The starting design is a nanobody of 118 residues, set against a T9SS C-terminal target domain-containing protein from Chryseotalea sanaruensis.

Target sequence: MTNARSLQITPDCDQFNVKVTVDQNNKVVLEVTGLKGKQLLHLVGNKGFAKQNISEEELNNLGKGSYVLIVIDQKGSENFCQKHVDFTIN

Starting nanobody: QVQLVEYGGGSVQAGGYLRLSCVASGSISGLYAMGWYRQAPGKERELVASIFADGGTRYADSVKGRFTISRDNAKNTVYLQMNSLKPEDTAVYYCAAPLPGSEGSMYWGQGTQVTVSS

Predicted structure:
Amino acid sequence: MTNARSLQITPDCDQFNVKVTVDQNNKVVLEVTGLKGKQLLHLVGNKGFAKQNISEEELNNLGKGSYVLIVIDQKGSENFCQKHVDFTIN
Amino acid sequence: QVQLVEYGGGSVQAGGYLRLSCVASGSISGLYAMGWYRQAPGKERELVASIFADGGTRYADSVKGRFTISRDNAKNTVYLQMNSLKPEDTAVYYCAAPLPGSEGSMYWGQGTQVTVSS
Repeated sequence: MTNARSLQITPDCDQFNVKVTVDQNNKVVLEVTGLKGKQLLHLVGNKGFAKQNISEEELNNLGKGSYVLIVIDQKGSENFCQKHVDFTIN
Repeated sequence: QVQLVEYGGGSVQAGGYLRLSCVASGSISGLYAMGWYRQAPGKERELVASIFADGGTRYADSVKGRFTISRDNAKNTVYLQMNSLKPEDTAVYYCAAPLPGSEGSMYWGQGTQVTVSS
């Protein structure tokens, strides 16, 4: 009898990938691949700005600073993938 | 609504250590991020460390390798272990958590003073 609890079972997150770039106009470009559920975006900034469920439009109105974007693929209440992506607005 | 209270500040000599605690009045397990910020006299408040819901962490360059943020969801507490303290670490340290879903601001604790003497 196998002991399934001793296996390292991660959610199916290996194909969930996130890339953030900031173009020459300080426009934040978010690329998400492998999304299978609801996309959620949260932001934390080094100066204390923080916003749950931030929109792409709001990302393009950020002040100068360093930020972490938390990108979530919410596939169910206990089934999600998460990535953290750093970027800077100069 | 979450209320945050910091503990563990104090005065130490350079090279010493302190451990800060931030006790929340409600569950922190649903919060996507929590963090420690600090403000020295005459300076802007700056991020020291963040911890995310999945346990991921981020640190300011000035503290990386010396400070460690951690979380105990069962105790609704976030910690900051501060090692190899320098006079430049002297500041009021604040625990912070994001406000739910609205403006770009945070709940802040009252702050705890850390003083590092040479």

Residues are numbered sequentially along each chain, with no antibody numbering scheme. Nothing here has been measured: all structures and effects on binding are computed.

The nanobody lies across several target strands and a loop. Its CDR1 residue Tyr32 rests on the target's His42, Val44, Gln52 and Ile70. From CDR2, Phe52, Asp54 and Arg58 cover the target's Val68, Ile70, Gln82, His84 and Asp86. CDR3 runs beside the target's Ala50 and Lys51, while framework residues Tyr37, Leu47 and Trp108 meet the target's turn from Gly45 to Gly48.

Every mutation is in the binder. Each mutant is built on, and compared with, the working design, the best one so far.

## Tyr32→Ser and Met106→Leu

What happens to binding with Tyr32→Ser in CDR1 and Met106→Leu in CDR3? It is predicted to get much weaker. Tyr32 covers a partly hydrophobic patch and hydrogen-bonds to the backbone of the target's Gln52, while Met106 lies against the target's Ala50. Serine is probably too small to replace the ring, but the mutant has no reliable pose, and this pair cannot apportion blame.

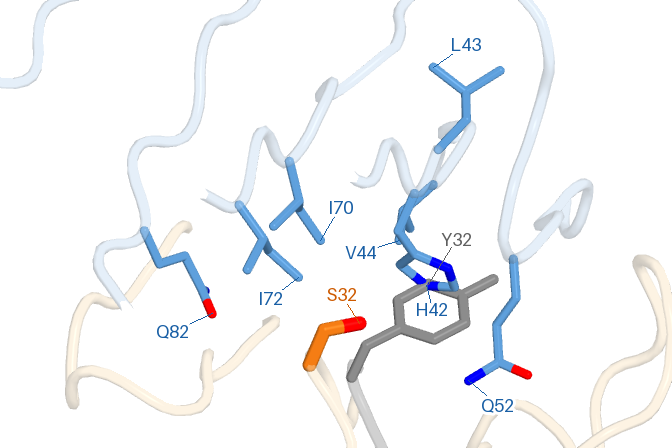
Tyr32→Ser near the target's His42, Val44, Gln52 and Ile70, with the old side chain gray, the new one orange and target residues blue. The close-ups each come from a single predicted structure, whose polar contacts are dashed; the discussion ignores those that don't recur across predictions.

## Tyr32→Gln and Phe52→Ser

What consequence do Tyr32→Gln and Phe52→Ser have? Predicted binding becomes far weaker, with no dependable placement. The binder's Phe52 normally covers the target's Val68, Ile70 and His84. Swapping both rings for polar groups plausibly leaves the hydrophobic surface around Ile70 without a partner.

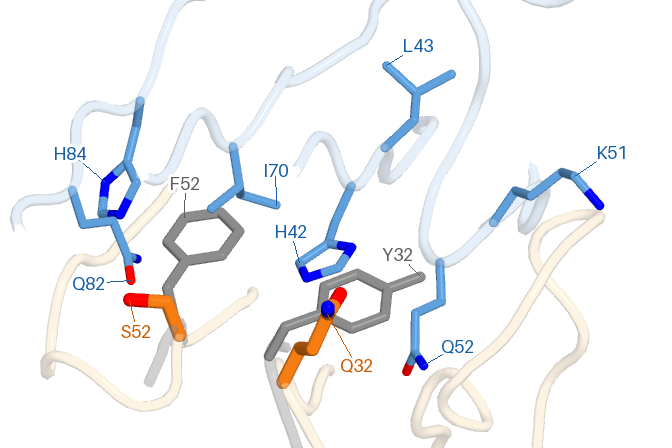
Tyr32→Gln and Phe52→Ser, laid onto the earlier pose, near the target's His42, Ile70 and His84.

## Glu103→Ile and Ser105→Trp

Were CDR3 to carry Glu103→Ile and Ser105→Trp, how would the binder fare? Likely worse than the working design. Glu103 has no steady contact, whereas Ser105 forms a backbone-to-backbone hydrogen bond with the target's Ala50. A bulky tryptophan might disturb that close approach, though the mutant's pose is too uncertain to tell.

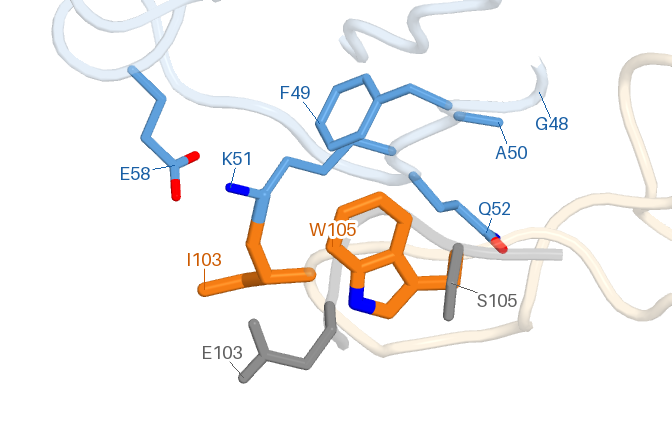
Ser105→Trp and Glu103→Ile near the target's Ala50, Lys51 and Gln52.

## Ser105→Arg

What happens if we go with Ser105→Arg alone? Predicted binding gets weaker, again without a trustworthy pose. Arginine has the same backbone groups to offer the target's Ala50, so its length or charge is the likely trouble. Together with the tryptophan mutant, this hints that position 105 suits a small residue.

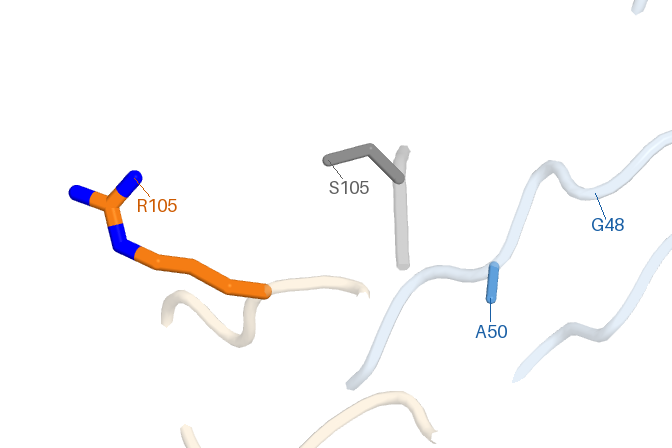
Ser105→Arg, laid onto the earlier pose, beside the target's Gly48 and Ala50.

## Ala33→Phe

What does Ala33→Phe in CDR1 do? Binding is predicted to become much stronger. Alanine only grazes the target's Val44, while phenylalanine settles against it, apparently filling a hydrophobic gap. The framework also gains a hold on the target's Lys47: Tyr37 and Glu44 lean against it, and Arg45 hydrogen-bonds to its backbone. This mutant becomes the working design.

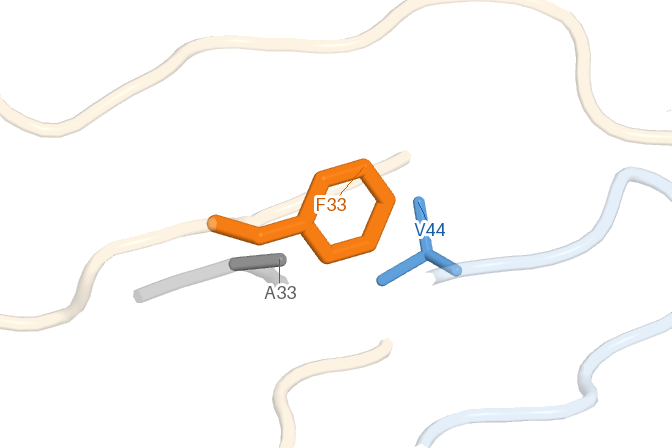
Ala33→Phe beside the target's Val44.

## Gly30→Leu and Arg58→Leu

How would a binder with Gly30→Leu and Arg58→Leu fare? Likely far worse, and its position on the target is unresolved. Gly30 in CDR1 makes no lasting contact. Arg58 touches the target's Val68, hydrogen-bonds to His84 and forms a salt bridge with Asp86. Leucine cannot supply those polar bonds, although losing the glycine may also cost something.

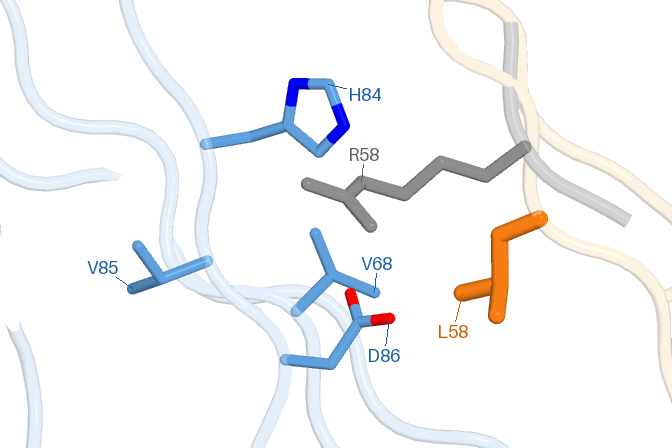
Arg58→Leu near the target's Val68, His84 and Asp86.

## Met106→Leu

What happens with Met106→Leu by itself? Predicted binding improves. Both side chains lie against the target's Gly48 and Ala50, so the contacts do not explain the gain; perhaps the less flexible leucine fits this shallow surface more readily. The result also points to Tyr32→Ser as the trouble in the first mutant, though the background differs. Leu106 joins Phe33 in the working design.

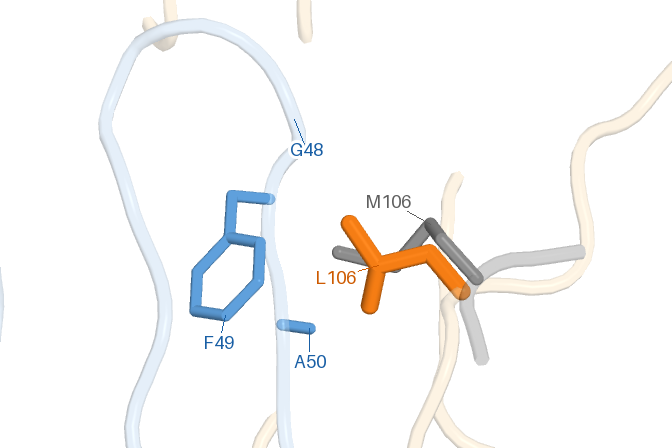
Met106→Leu beside the target's Gly48, Phe49 and Ala50.

## Asp54→Gln

What consequence does Asp54→Gln in CDR2 have? Essentially none; predicted binding is unchanged. Aspartate hydrogen-bonds to the target's His84. The longer glutamine instead bonds to the backbone of Phe80 and Gln82 and rests on Phe80. The binder's Tyr32 gains a hydrogen bond to the target's Gln82, and Arg58 shifts from Val68 toward Asp86. These exchanges seem to cancel, and Asp54 stays.

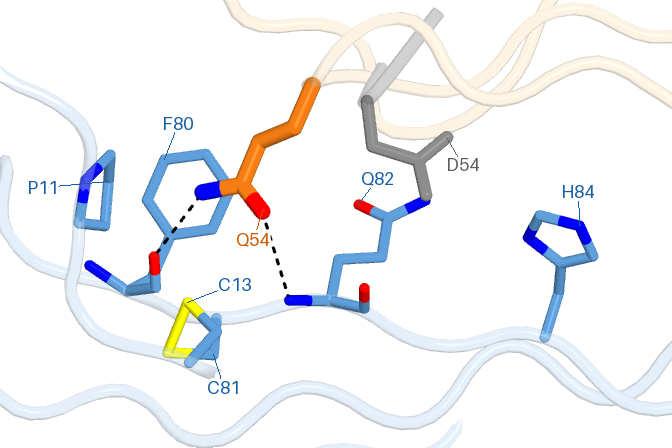
Asp54→Gln near the target's Phe80, Gln82 and His84.

## Tyr32→Asn

Were the binder to carry Tyr32→Asn, how would it fare? Likely far worse than the working design. Asparagine still touches the target's His42 and adds hydrogen bonds to His42 and Gln82, but it gives up tyrosine's contact with Ile70. The binder's Tyr37 also slips off the target's Lys47. New hydrogen bonds appear to be poor compensation for the ring's hydrophobic cover.

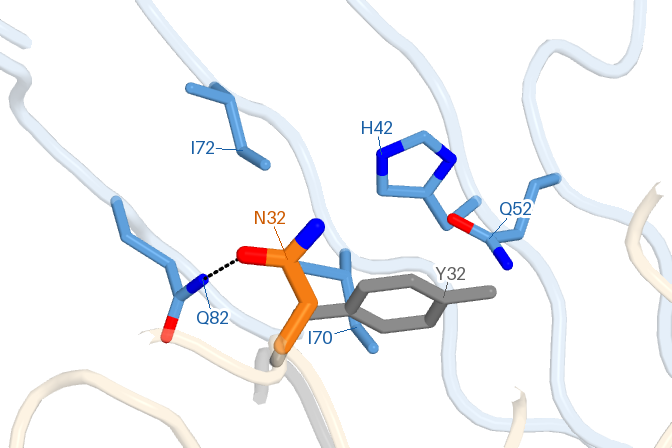
Tyr32→Asn near the target's His42, Ile70 and Gln82.

## Leu106→Phe

What happens if we go with Leu106→Phe? Predicted binding drops sharply. The ring keeps the target's Ala50 but trades Gly48 for Val44. Meanwhile the binder's Tyr37 leaves the target's Asn46 and Lys47, and Arg45 loses its bond to the Lys47 backbone. The extra bulk seems to pry the framework away from the loop.

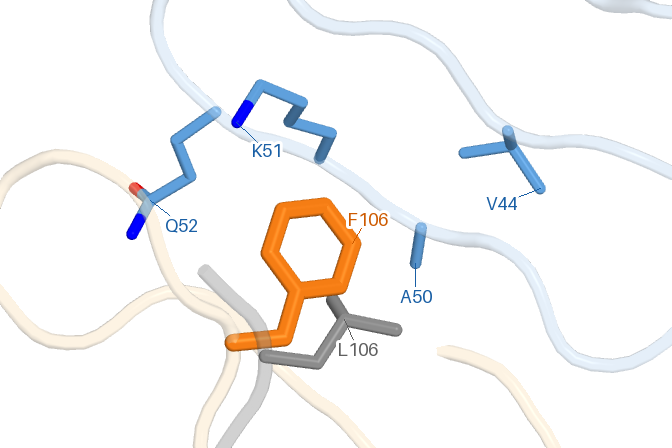
Leu106→Phe near the target's Val44 and Ala50, with the old binder laid onto the new pose.

## Tyr32→Phe and Phe33→Leu

What consequence do Tyr32→Phe and Phe33→Leu have? Binding is expected to become much weaker. Phe32 keeps the target's His42 and Ile70 and also touches Gln52, and Leu33 still meets Val44. However, the binder's Glu44 and Arg45 let go of the target's Lys47. The missing hydroxyl, the smaller residue at 33, or both may change how the nanobody sits.

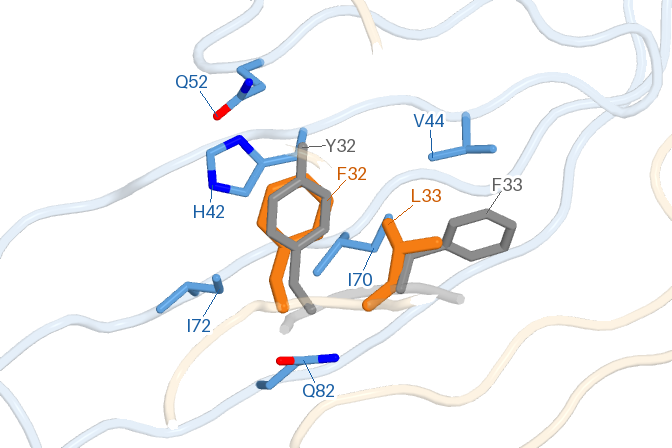
Tyr32→Phe and Phe33→Leu near the target's His42, Val44, Gln52 and Ile70.

## Arg58→Ile and Gly104→Ser

How would the binder fare with Arg58→Ile and Gly104→Ser? Likely far worse, with no settled pose. Like leucine, isoleucine cannot reproduce arginine's bonds to the target's His84 and Asp86. Gly104 in CDR3 only brushes the target's Ala50, Lys51 and Gln52, but a side chain there could reshape the loop, so either mutation may contribute.

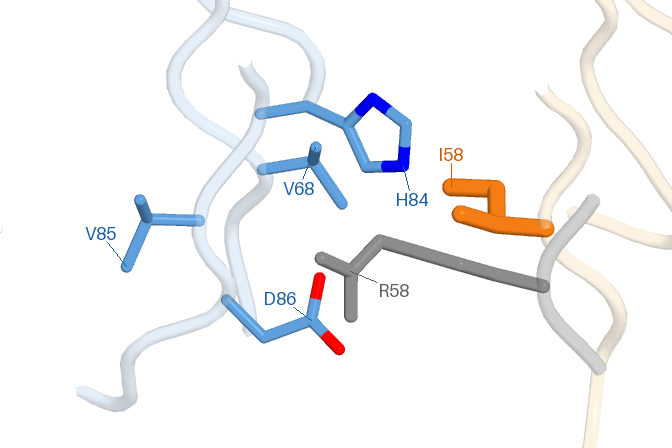
Arg58→Ile near the target's Val68, His84 and Asp86.

## Tyr32→Glu and Leu106→Ile

What happens with Tyr32→Glu and Leu106→Ile? Predicted binding falls steeply, and no clear pose emerges. Glutamate brings a charge where the ring covers the target's His42 and Ile70, probably a poor match. Isoleucine branches closer to the backbone than leucine and may sit differently on the target's Gly48 and Ala50, but its own effect is unknown.

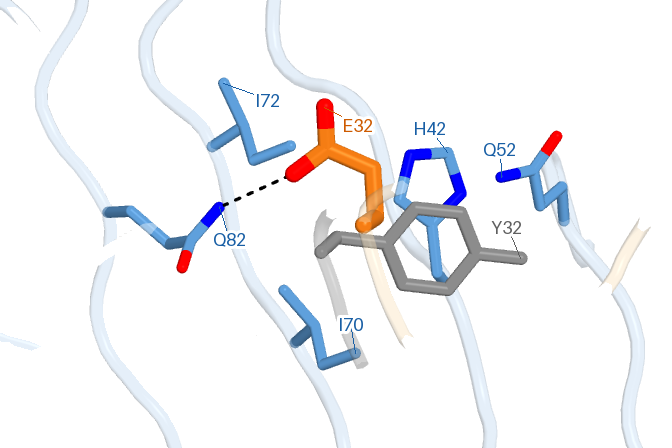
Tyr32→Glu near the target's His42, Gln52 and Ile70.

## Asp54→Asn and Ser105→Ala

What do Asp54→Asn and Ser105→Ala do together? Predicted binding becomes stronger. Position 54 gives up its bond to the target's His84, and asparagine lies against Gln82, bonding to its backbone; an amide can donate a hydrogen bond where a carboxylate cannot. The binder's Arg58 loosens on His84 and leans onto Asp86. Ala105, like the serine, only skims the target's Ala50. Neither mutation can be credited alone, and both enter the working design.

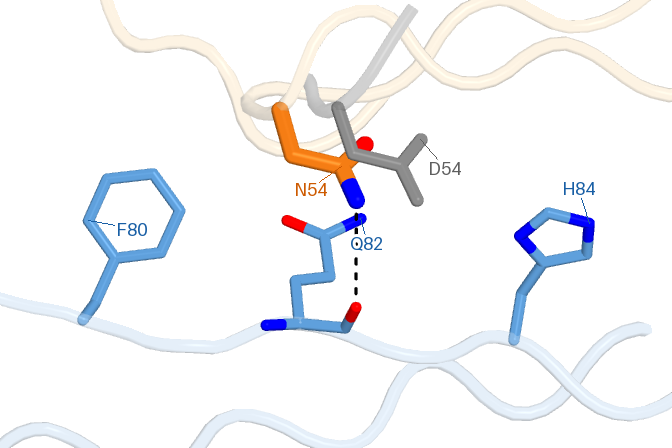
Asp54→Asn near the target's Phe80, Gln82 and His84.

## Gly104→Asn

Were the binder to carry Gly104→Asn, how would it fare? Likely worse. Asparagine keeps faint contact with the target's Ala50 and Lys51 but not Gln52. The binder's Ser102 gains a hydrogen bond to that Gln52, while Arg45 loses its bond to the target's Lys47. Glycine may permit a CDR3 shape that larger residues disturb.

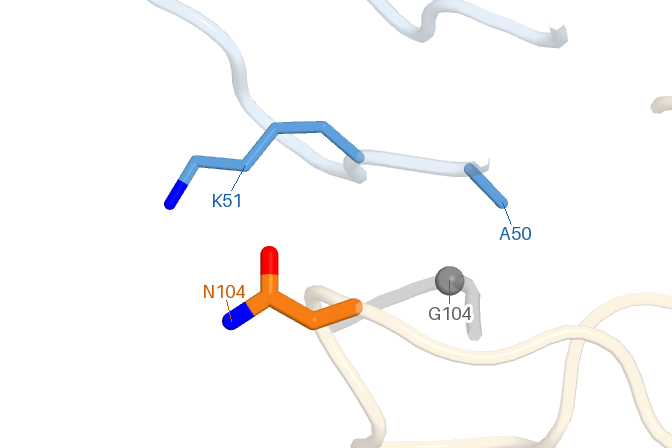
Gly104→Asn beside the target's Ala50 and Lys51, with the old binder laid onto the new pose.

## Gly30→Leu and Gly104→Asn

What happens if Gly30→Leu accompanies Gly104→Asn? Predicted binding gets much weaker. Leu30, like the glycine, finds no steady partner, and Asn104 remains marginal. The binder's Asn54 and Arg58 stop resting on the target's Gln82 and Val68, respectively, despite new hydrogen bonds to Gln52 and His84. The loss exceeds that of Gly104→Asn alone, suggesting that Leu30 adds a cost, perhaps by straining CDR1.

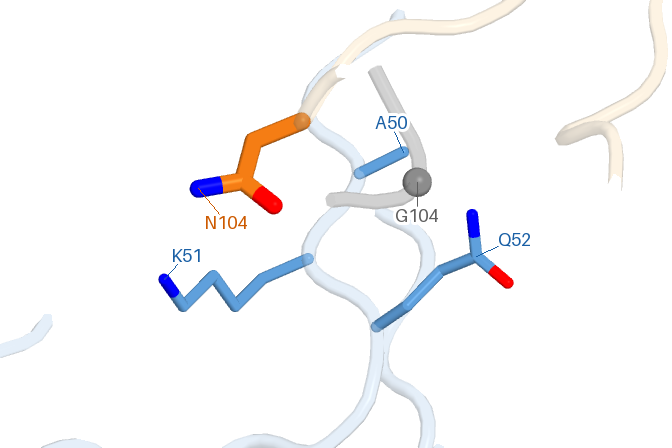
Gly104→Asn near the target's Ala50, Lys51 and Gln52.

## Phe33→Val

What consequence does Phe33→Val have? Binding is predicted to become far weaker, and the pose is uncertain. In the working design, Phe33 spans the target's Val44 and Ile70. Valine is hydrophobic too but, like the original alanine, is probably too short to fill that space.

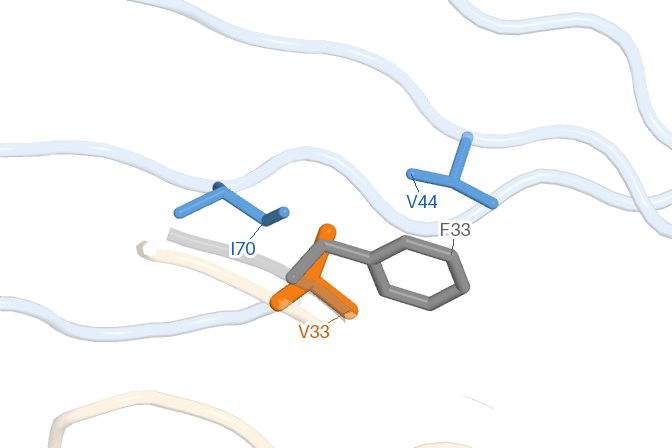
Phe33→Val near the target's Val44 and Ile70.

## What this target wants

The best design carries Ala33→Phe, Asp54→Asn, Ser105→Ala and Met106→Leu. It is predicted to bind far better than the start, with a confidently modelled interface.

Final nanobody: QVQLVEYGGGSVQAGGYLRLSCVASGSISGLYFMGWYRQAPGKERELVASIFANGGTRYADSVKGRFTISRDNAKNTVYLQMNSLKPEDTAVYYCAAPLPGSEGALYWGQGTQVTVSS

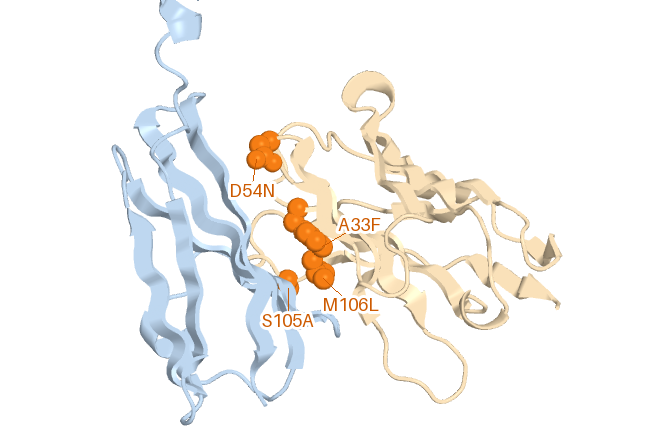
The final complex, with the target pale blue, the binder pale orange and the side chains that differ from the start as orange spheres.

The predictions favor aromatic cover over the target's His42, Val44, Val68 and Ile70, supplied by the binder's Tyr32, Phe33 and Phe52. The evidence is firmest at 32 and 33, since Phe52 changes only in a pair. Beside this core, they favor Arg58 for its salt bridge to the target's Asp86, and Asn54, taken together with Ala105, for a bond to the backbone of the target's Gln82.

In CDR3, the favored pattern is glycine at 104, a small residue at 105 and leucine at 106, close to the target's Gly48 and Ala50. Nearby, Glu103 ends up in a salt bridge with the target's Lys51. The framework's Tyr37, Glu44, Arg45 and Leu47 hold the target's Asn46–Lys47 loop, a grip that loosens in several mutants predicted to be weaker.

The predictions argue against small or polar replacements for the aromatic rings, aliphatic residues at 58, bulk at 104 and 105, phenylalanine at 106 and probably leucine at 30.